The target is the core-binding (CB) domain of the integrase from Shigella phage Sf6.

Target sequence: NSFSAIYKEWYDHKKQVWSVGYATELAKMFDDDILPIIGGLEIQDIEPMQLLEVIRRFEDRGAMERANKARRRCGEVFRYAI

Starting nanobody (VHH), numbered sequentially along the chain: EVQLVESGGGTVQPGGSLRLSCEVSGTTVSSSFGGWDRQAPGKQRELVATINIYGRTNYADSVKGRFAISRDKDKNTVYLEMNNLKPEDTAVYYCDVLAKPVGGPLFEESWGQGTQVTVSS

Every structure and outcome here comes from computing and comparing predicted interfaces, and nothing is measured.

## Step 1: E109L

In the binder's CDR3, E109 forms a salt bridge with target R72 and a backbone hydrogen bond to target R79. For predicted complex formation, E109L makes no real difference, so the starting design remains the current lead.

Leucine keeps the backbone bond and rests against target G75, while binder G34 loses its hydrogen bond to target R71. The salt bridge seems dispensable, perhaps because the new packing compensates.

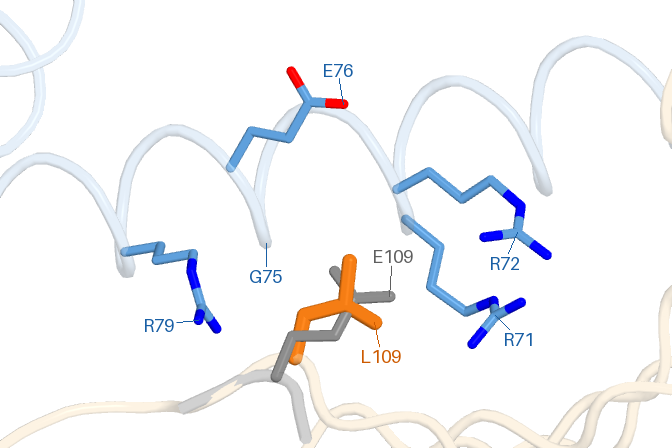
E109L, with the old side chain in gray, the new one in orange, and target R71, R72, G75, E76 and R79 in blue. Only one of the repeated predictions is pictured each time, with dashes for its possible hydrogen bonds; the text counts only contacts that most of the models share.

## Step 2: G34R

G34 in CDR1 hydrogen-bonds to target R71 through its backbone. G34R is worth a look because it impairs predicted binding, and it is dropped.

The arginine cannot be placed reliably, so there are no new contacts to read. A long, positive side chain probably fits badly where there was only glycine, especially beside a target arginine.

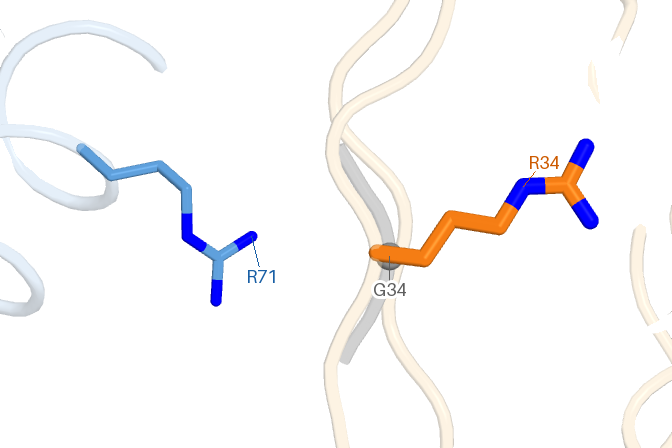
G34R beside target R71.

## Step 3: Y54Q

Y54 in CDR2 lies against target L52. Following Y54Q, the binder is expected to hold the target more tightly, and this becomes the current lead.

Glutamine touches the same leucine, so the contacts don't explain the gain. A slimmer, flexible polar side chain may simply suit this spot better than a ring.

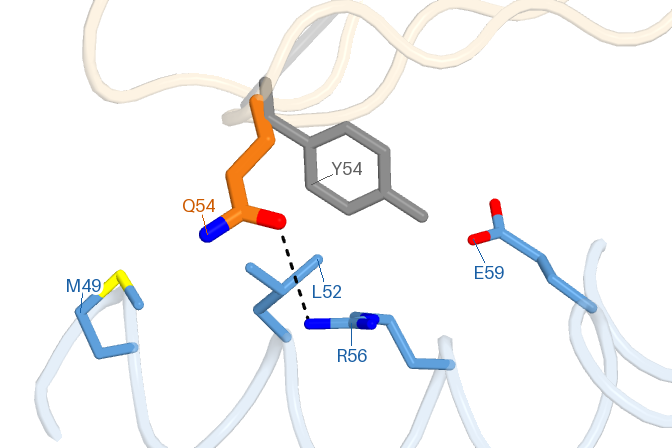
Y54Q with target M49, L52, R56 and E59.

## Step 4: L98N

L98 in CDR3 makes a hydrophobic contact with target L51. The binder bearing L98N is predicted to stick far worse than the current lead, so leucine stays.

No dependable pose emerges for the asparagine. It is close to leucine in size, which suggests that the trouble is putting a polar amide against a greasy surface.

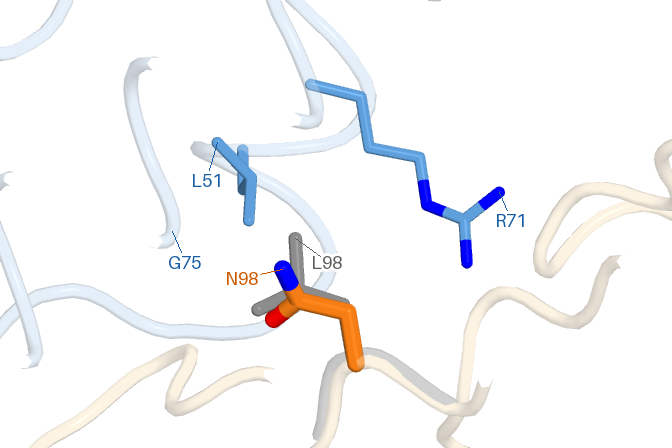
L98N laid onto the earlier design's pose, with target L51, R71 and G75.

## Step 5: Q54Y+R56D

In CDR2, Q54 touches target L52, while binder R56 forms salt bridges with target E59 and D60, also packing against E59 and bonding to its backbone. The computed consequence of Q54Y+R56D is a loss of binding, and neither swap is kept.

Tyrosine contacts target L52 and R56, and the aspartate pairs with that same target arginine. Binder I53 gains contact with target L52, and binder N58 replaces N52 as a hydrogen-bond partner of target E59. Undoing the helpful glutamine could account for the loss, so the charge reversal can't be judged separately.

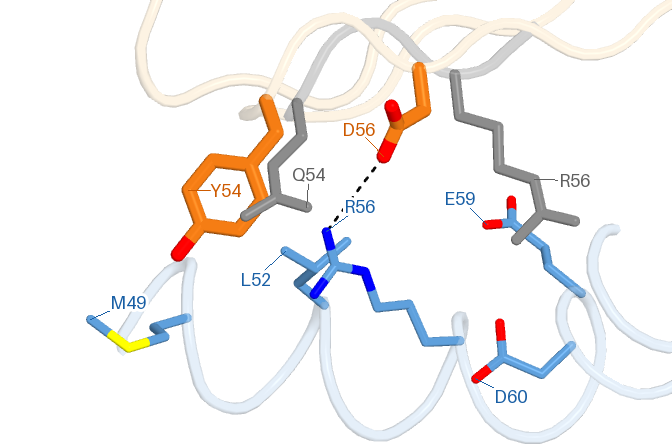
Q54Y+R56D with target M49, L52, R56, E59 and D60.

## Step 6: N58Y

N58 in CDR2 sits against target M64. N58Y deserves attention because it improves modelled binding, and it joins Y54Q in the current lead.

Tyrosine still meets M64, and binder I53 picks up target L52. A broad aromatic face is plausibly a better partner for methionine than a small amide is.

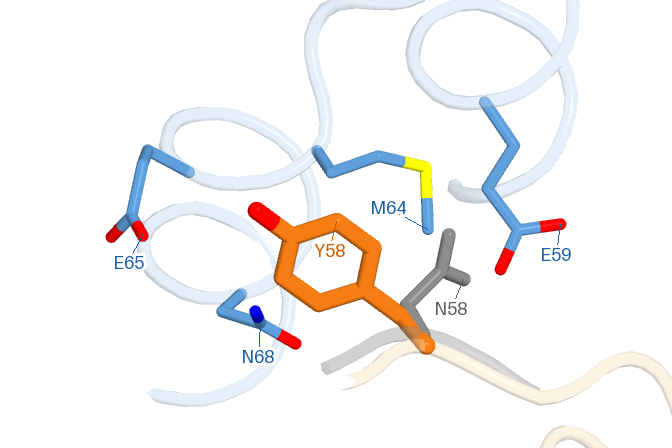
N58Y with target E59, M64, E65 and N68.

## Step 7: E109W

In the current lead, E109 in CDR3 still pairs with target R72. After E109W, the binder is predicted to bind far less tightly, and glutamate is retained.

The tryptophan's placement is uncertain. Since leucine gives up the same salt bridge at no apparent cost, the bulk of the ring is a likelier cause than the missing charge.

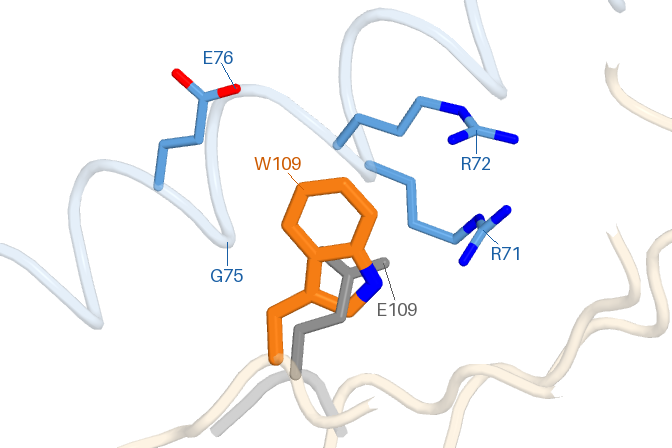
E109W with target R71, R72, G75 and E76.

## Step 8: N52S

N52 in CDR2 both leans on target L52 and hydrogen-bonds to target E59. With N52S, the binder is expected to stick less well than the current lead, so the swap is discarded.

Serine only grazes L52 and makes no bond to E59. Although polar, it is probably too short to do either job.

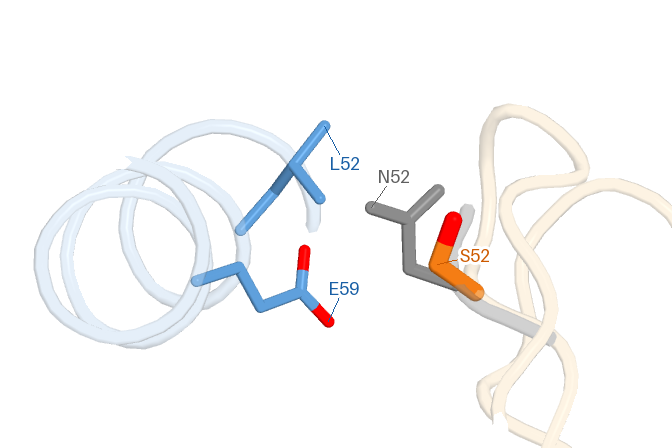
N52S with target L52 and E59.

## Step 9: K100N

K100 in CDR3 hydrogen-bonds to the backbone of target Q44 and I46 and forms a salt bridge with target E47. For complex formation, K100N means a large predicted loss, and the current lead stands.

The modelling gives no trustworthy position for the asparagine. It lacks both the reach and the charge of lysine, which likely matter for engaging backbone carbonyls and an acid together.

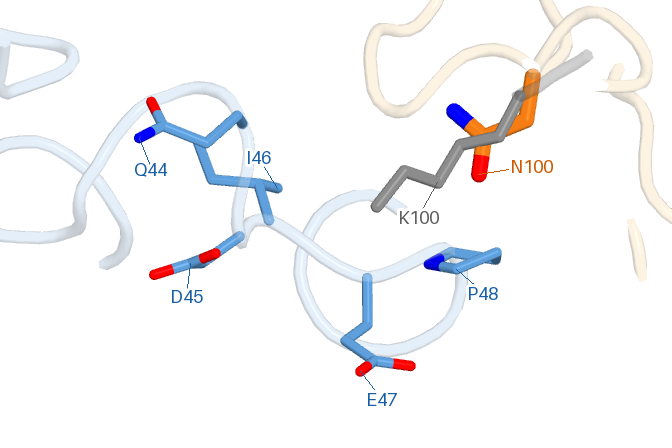
K100N with target Q44, D45, I46, E47 and P48.

## Step 10: L106F

L106 in CDR3 nestles against target I43, Q44 and A81. L106F is of interest because it weakens computed binding, so it isn't carried forward.

Phenylalanine keeps I43 and Q44 but not A81, and neighbouring binder P105 comes away from target Q44. The rigid ring may fit this patch less comfortably than a branched aliphatic side chain.

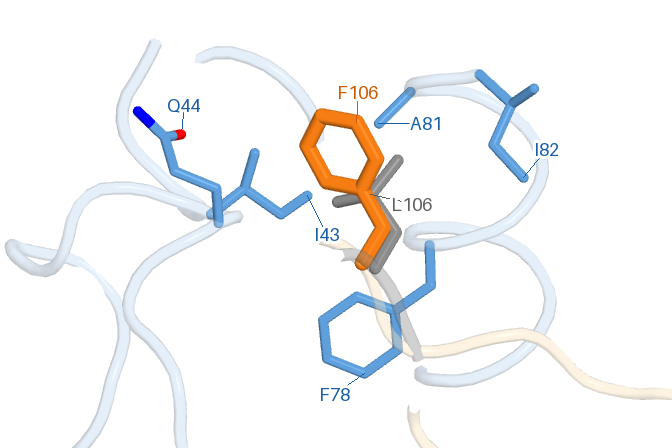
L106F with target I43, Q44, F78, A81 and I82.

## Step 11: K100Y

This swap puts an aromatic residue in place of the CDR3 lysine that links target E47 with the backbone of Q44 and I46. Following K100Y, the binder is predicted to hold on far less tightly, and lysine stays.

Tyrosine settles against target P48 and makes none of those polar bonds, while binder E109 loses its salt bridge to target R72. Taken with K100N, this points to a need for a positive charge on a long side chain.

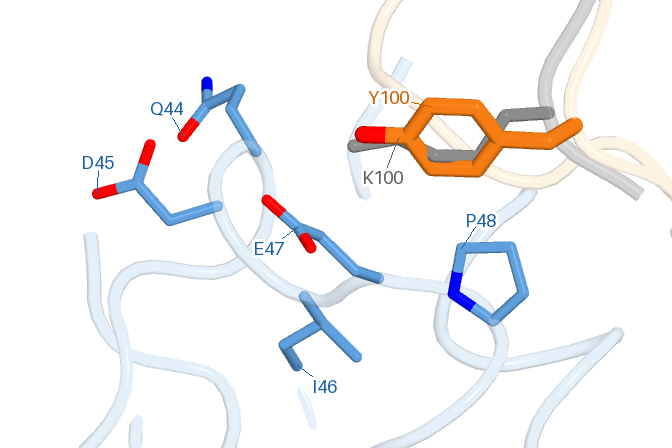
K100Y with target Q44, D45, I46, E47 and P48.

## Step 12: L106Y

Here tyrosine replaces the CDR3 leucine that touches target I43, Q44 and A81. The binder carrying L106Y sticks worse than the current lead in the prediction, and it is set aside.

Like phenylalanine, tyrosine contacts just I43 and Q44. The shared result suggests that the ring, more than the hydroxyl, is the problem.

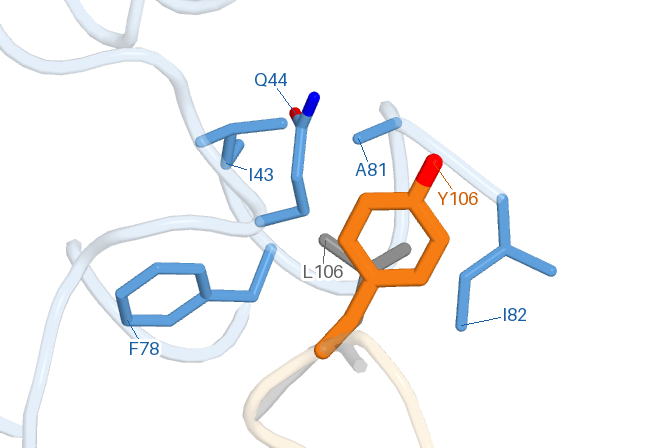
L106Y with target I43, Q44, F78, A81 and I82.

## Step 13: L98F+P105A

Both positions are in CDR3, where L98 now contacts target L51 and R71, and P105 contacts target Q44. L98F+P105A has no clear consequence for predicted complex formation, so the current lead is unchanged.

Phenylalanine keeps leucine's partners and adds target G75 and F78. Alanine still touches Q44, and binder E109 gains a salt bridge to target R71. Extra contacts evidently need not improve a design. Position 98 appears to accept a larger hydrophobic residue, though the two swaps could be offsetting each other.

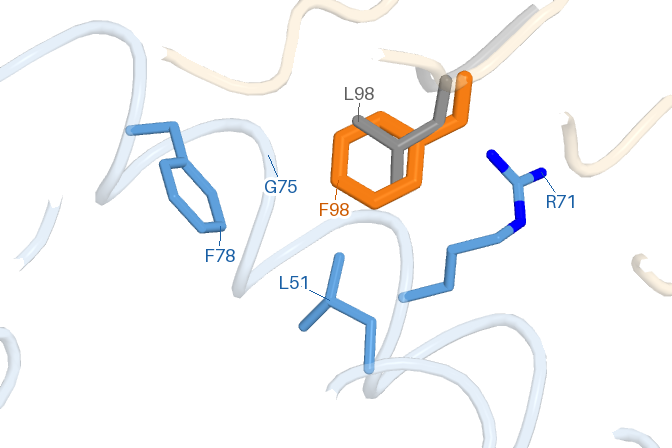
L98F with target L51, R71, G75 and F78.

## Step 14: T50N+P105R

T50 in CDR2 only brushes target N68 and R71, and P105 in CDR3 rests on target Q44. T50N+P105R merits a look because it strengthens predicted binding, and both swaps enter the current lead.

Asparagine hydrogen-bonds to N68 and R71, while arginine keeps the Q44 contact and adds a salt bridge to target D45. Each supplies a complementary polar partner, so either or both could be responsible.

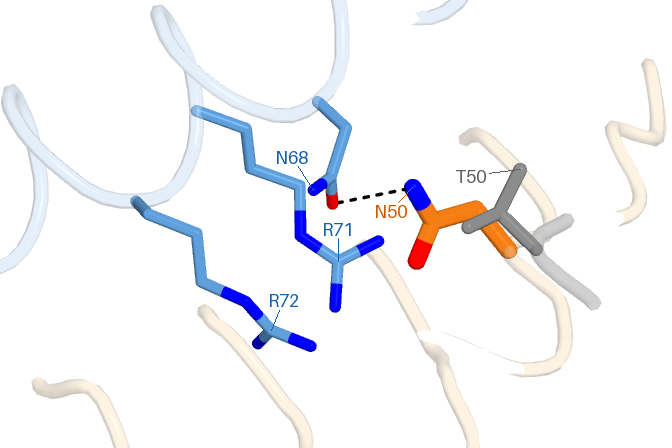
T50N with target N68, R71 and R72.

## Step 15: L106I

In the current lead, L106 in CDR3 touches target I43 and A81. After L106I, the binder is expected to bind about as tightly as before, and leucine is kept.

Isoleucine contacts target Q44 and F78 instead. Because it also gives up A81, that lost contact alone is unlikely to explain the aromatic results. Moderate size and aliphatic shape seem more important than the exact partners.

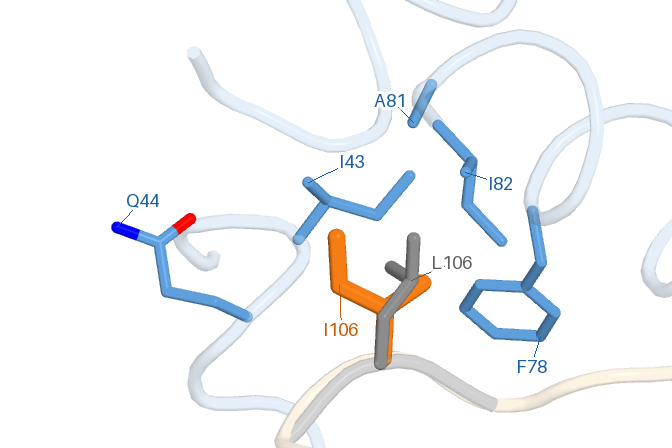
L106I with target I43, Q44, F78, A81 and I82.

## Step 16: Q54Y

Q54 in CDR2, still against target L52, returns to the starting tyrosine, this time as a single swap. The binder bearing Q54Y is modelled as sticking worse than the current lead, so glutamine remains.

Tyrosine reaches target M49 as well as L52, so the contacts offer no obvious reason. The preference does agree with step 3, now in a different background.

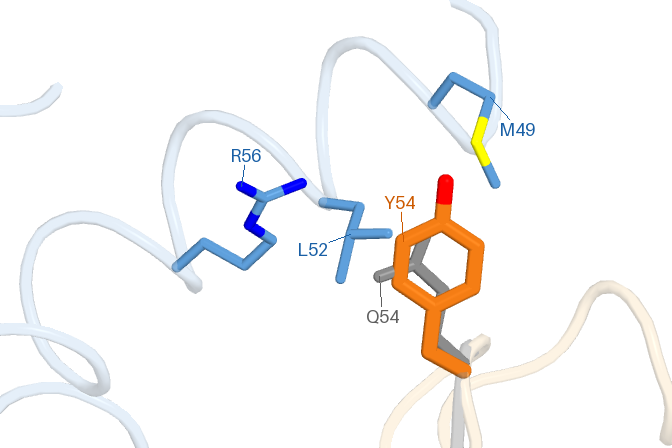
Q54Y with target M49, L52 and R56.

## Step 17: G35S+E109F

G35 in CDR1 makes only glancing contact with target R71, and E109 in CDR3 pairs with target R72. The predicted effect of G35S+E109F on complex formation is a large loss, and neither swap is adopted.

Neither new residue can be positioned with confidence. An oversized ring at 109 would be consistent with E109W, but the serine is never tested alone and may contribute.

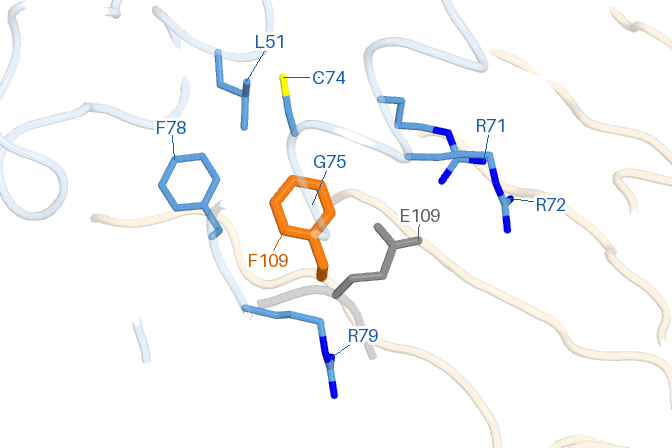
E109F with target L51, R71, R72, C74, G75, F78 and R79.

## What this target wants

The best design overall carries T50N+Y54Q+N58Y+P105R. It is predicted to bind far better than the starting nanobody, with a confidently modelled interface.

Final sequence: EVQLVESGGGTVQPGGSLRLSCEVSGTTVSSSFGGWDRQAPGKQRELVANINIQGRTYYADSVKGRFAISRDKDKNTVYLEMNNLKPEDTAVYYCDVLAKPVGGRLFEESWGQGTQVTVSS

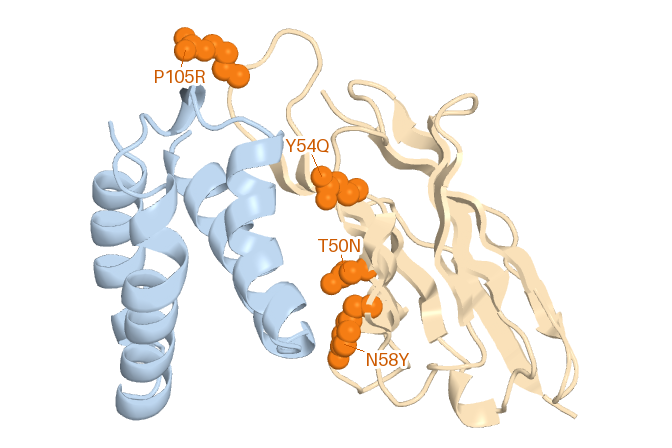
The whole final complex, with the target in pale blue, the binder in pale orange, and side chains that differ from the start as orange spheres.

The predictions favor hydrophobic cover for the surface around target P48, L51, L52 and F78, supplied by binder F33, I53, L98 and F107. Of these, only 98 is varied, and it appears to need a nonpolar side chain. Position 106 does best with leucine or isoleucine, and 58 prefers tyrosine to asparagine against target M64 and E65.

Around that surface, they favor polar groups with enough reach: lysine at 100 for target E47 and the nearby backbone, asparagine at 52 for target E59, and glutamine at 54. Binder N50 and R105, supported only as a pair, add bonds to target N68, R71 and D45. Binder D37 and D96, both untested, join E109 in meeting the positive patch at target R71 and R72, though leucine also serves at 109.

The swaps to avoid, on these predictions, are those that remove the lysine at 100, put a polar amide at 98 or force a large ring into 109. Smaller but clear penalties come with arginine at 34, serine at 52, tyrosine at 54 and aromatics at 106.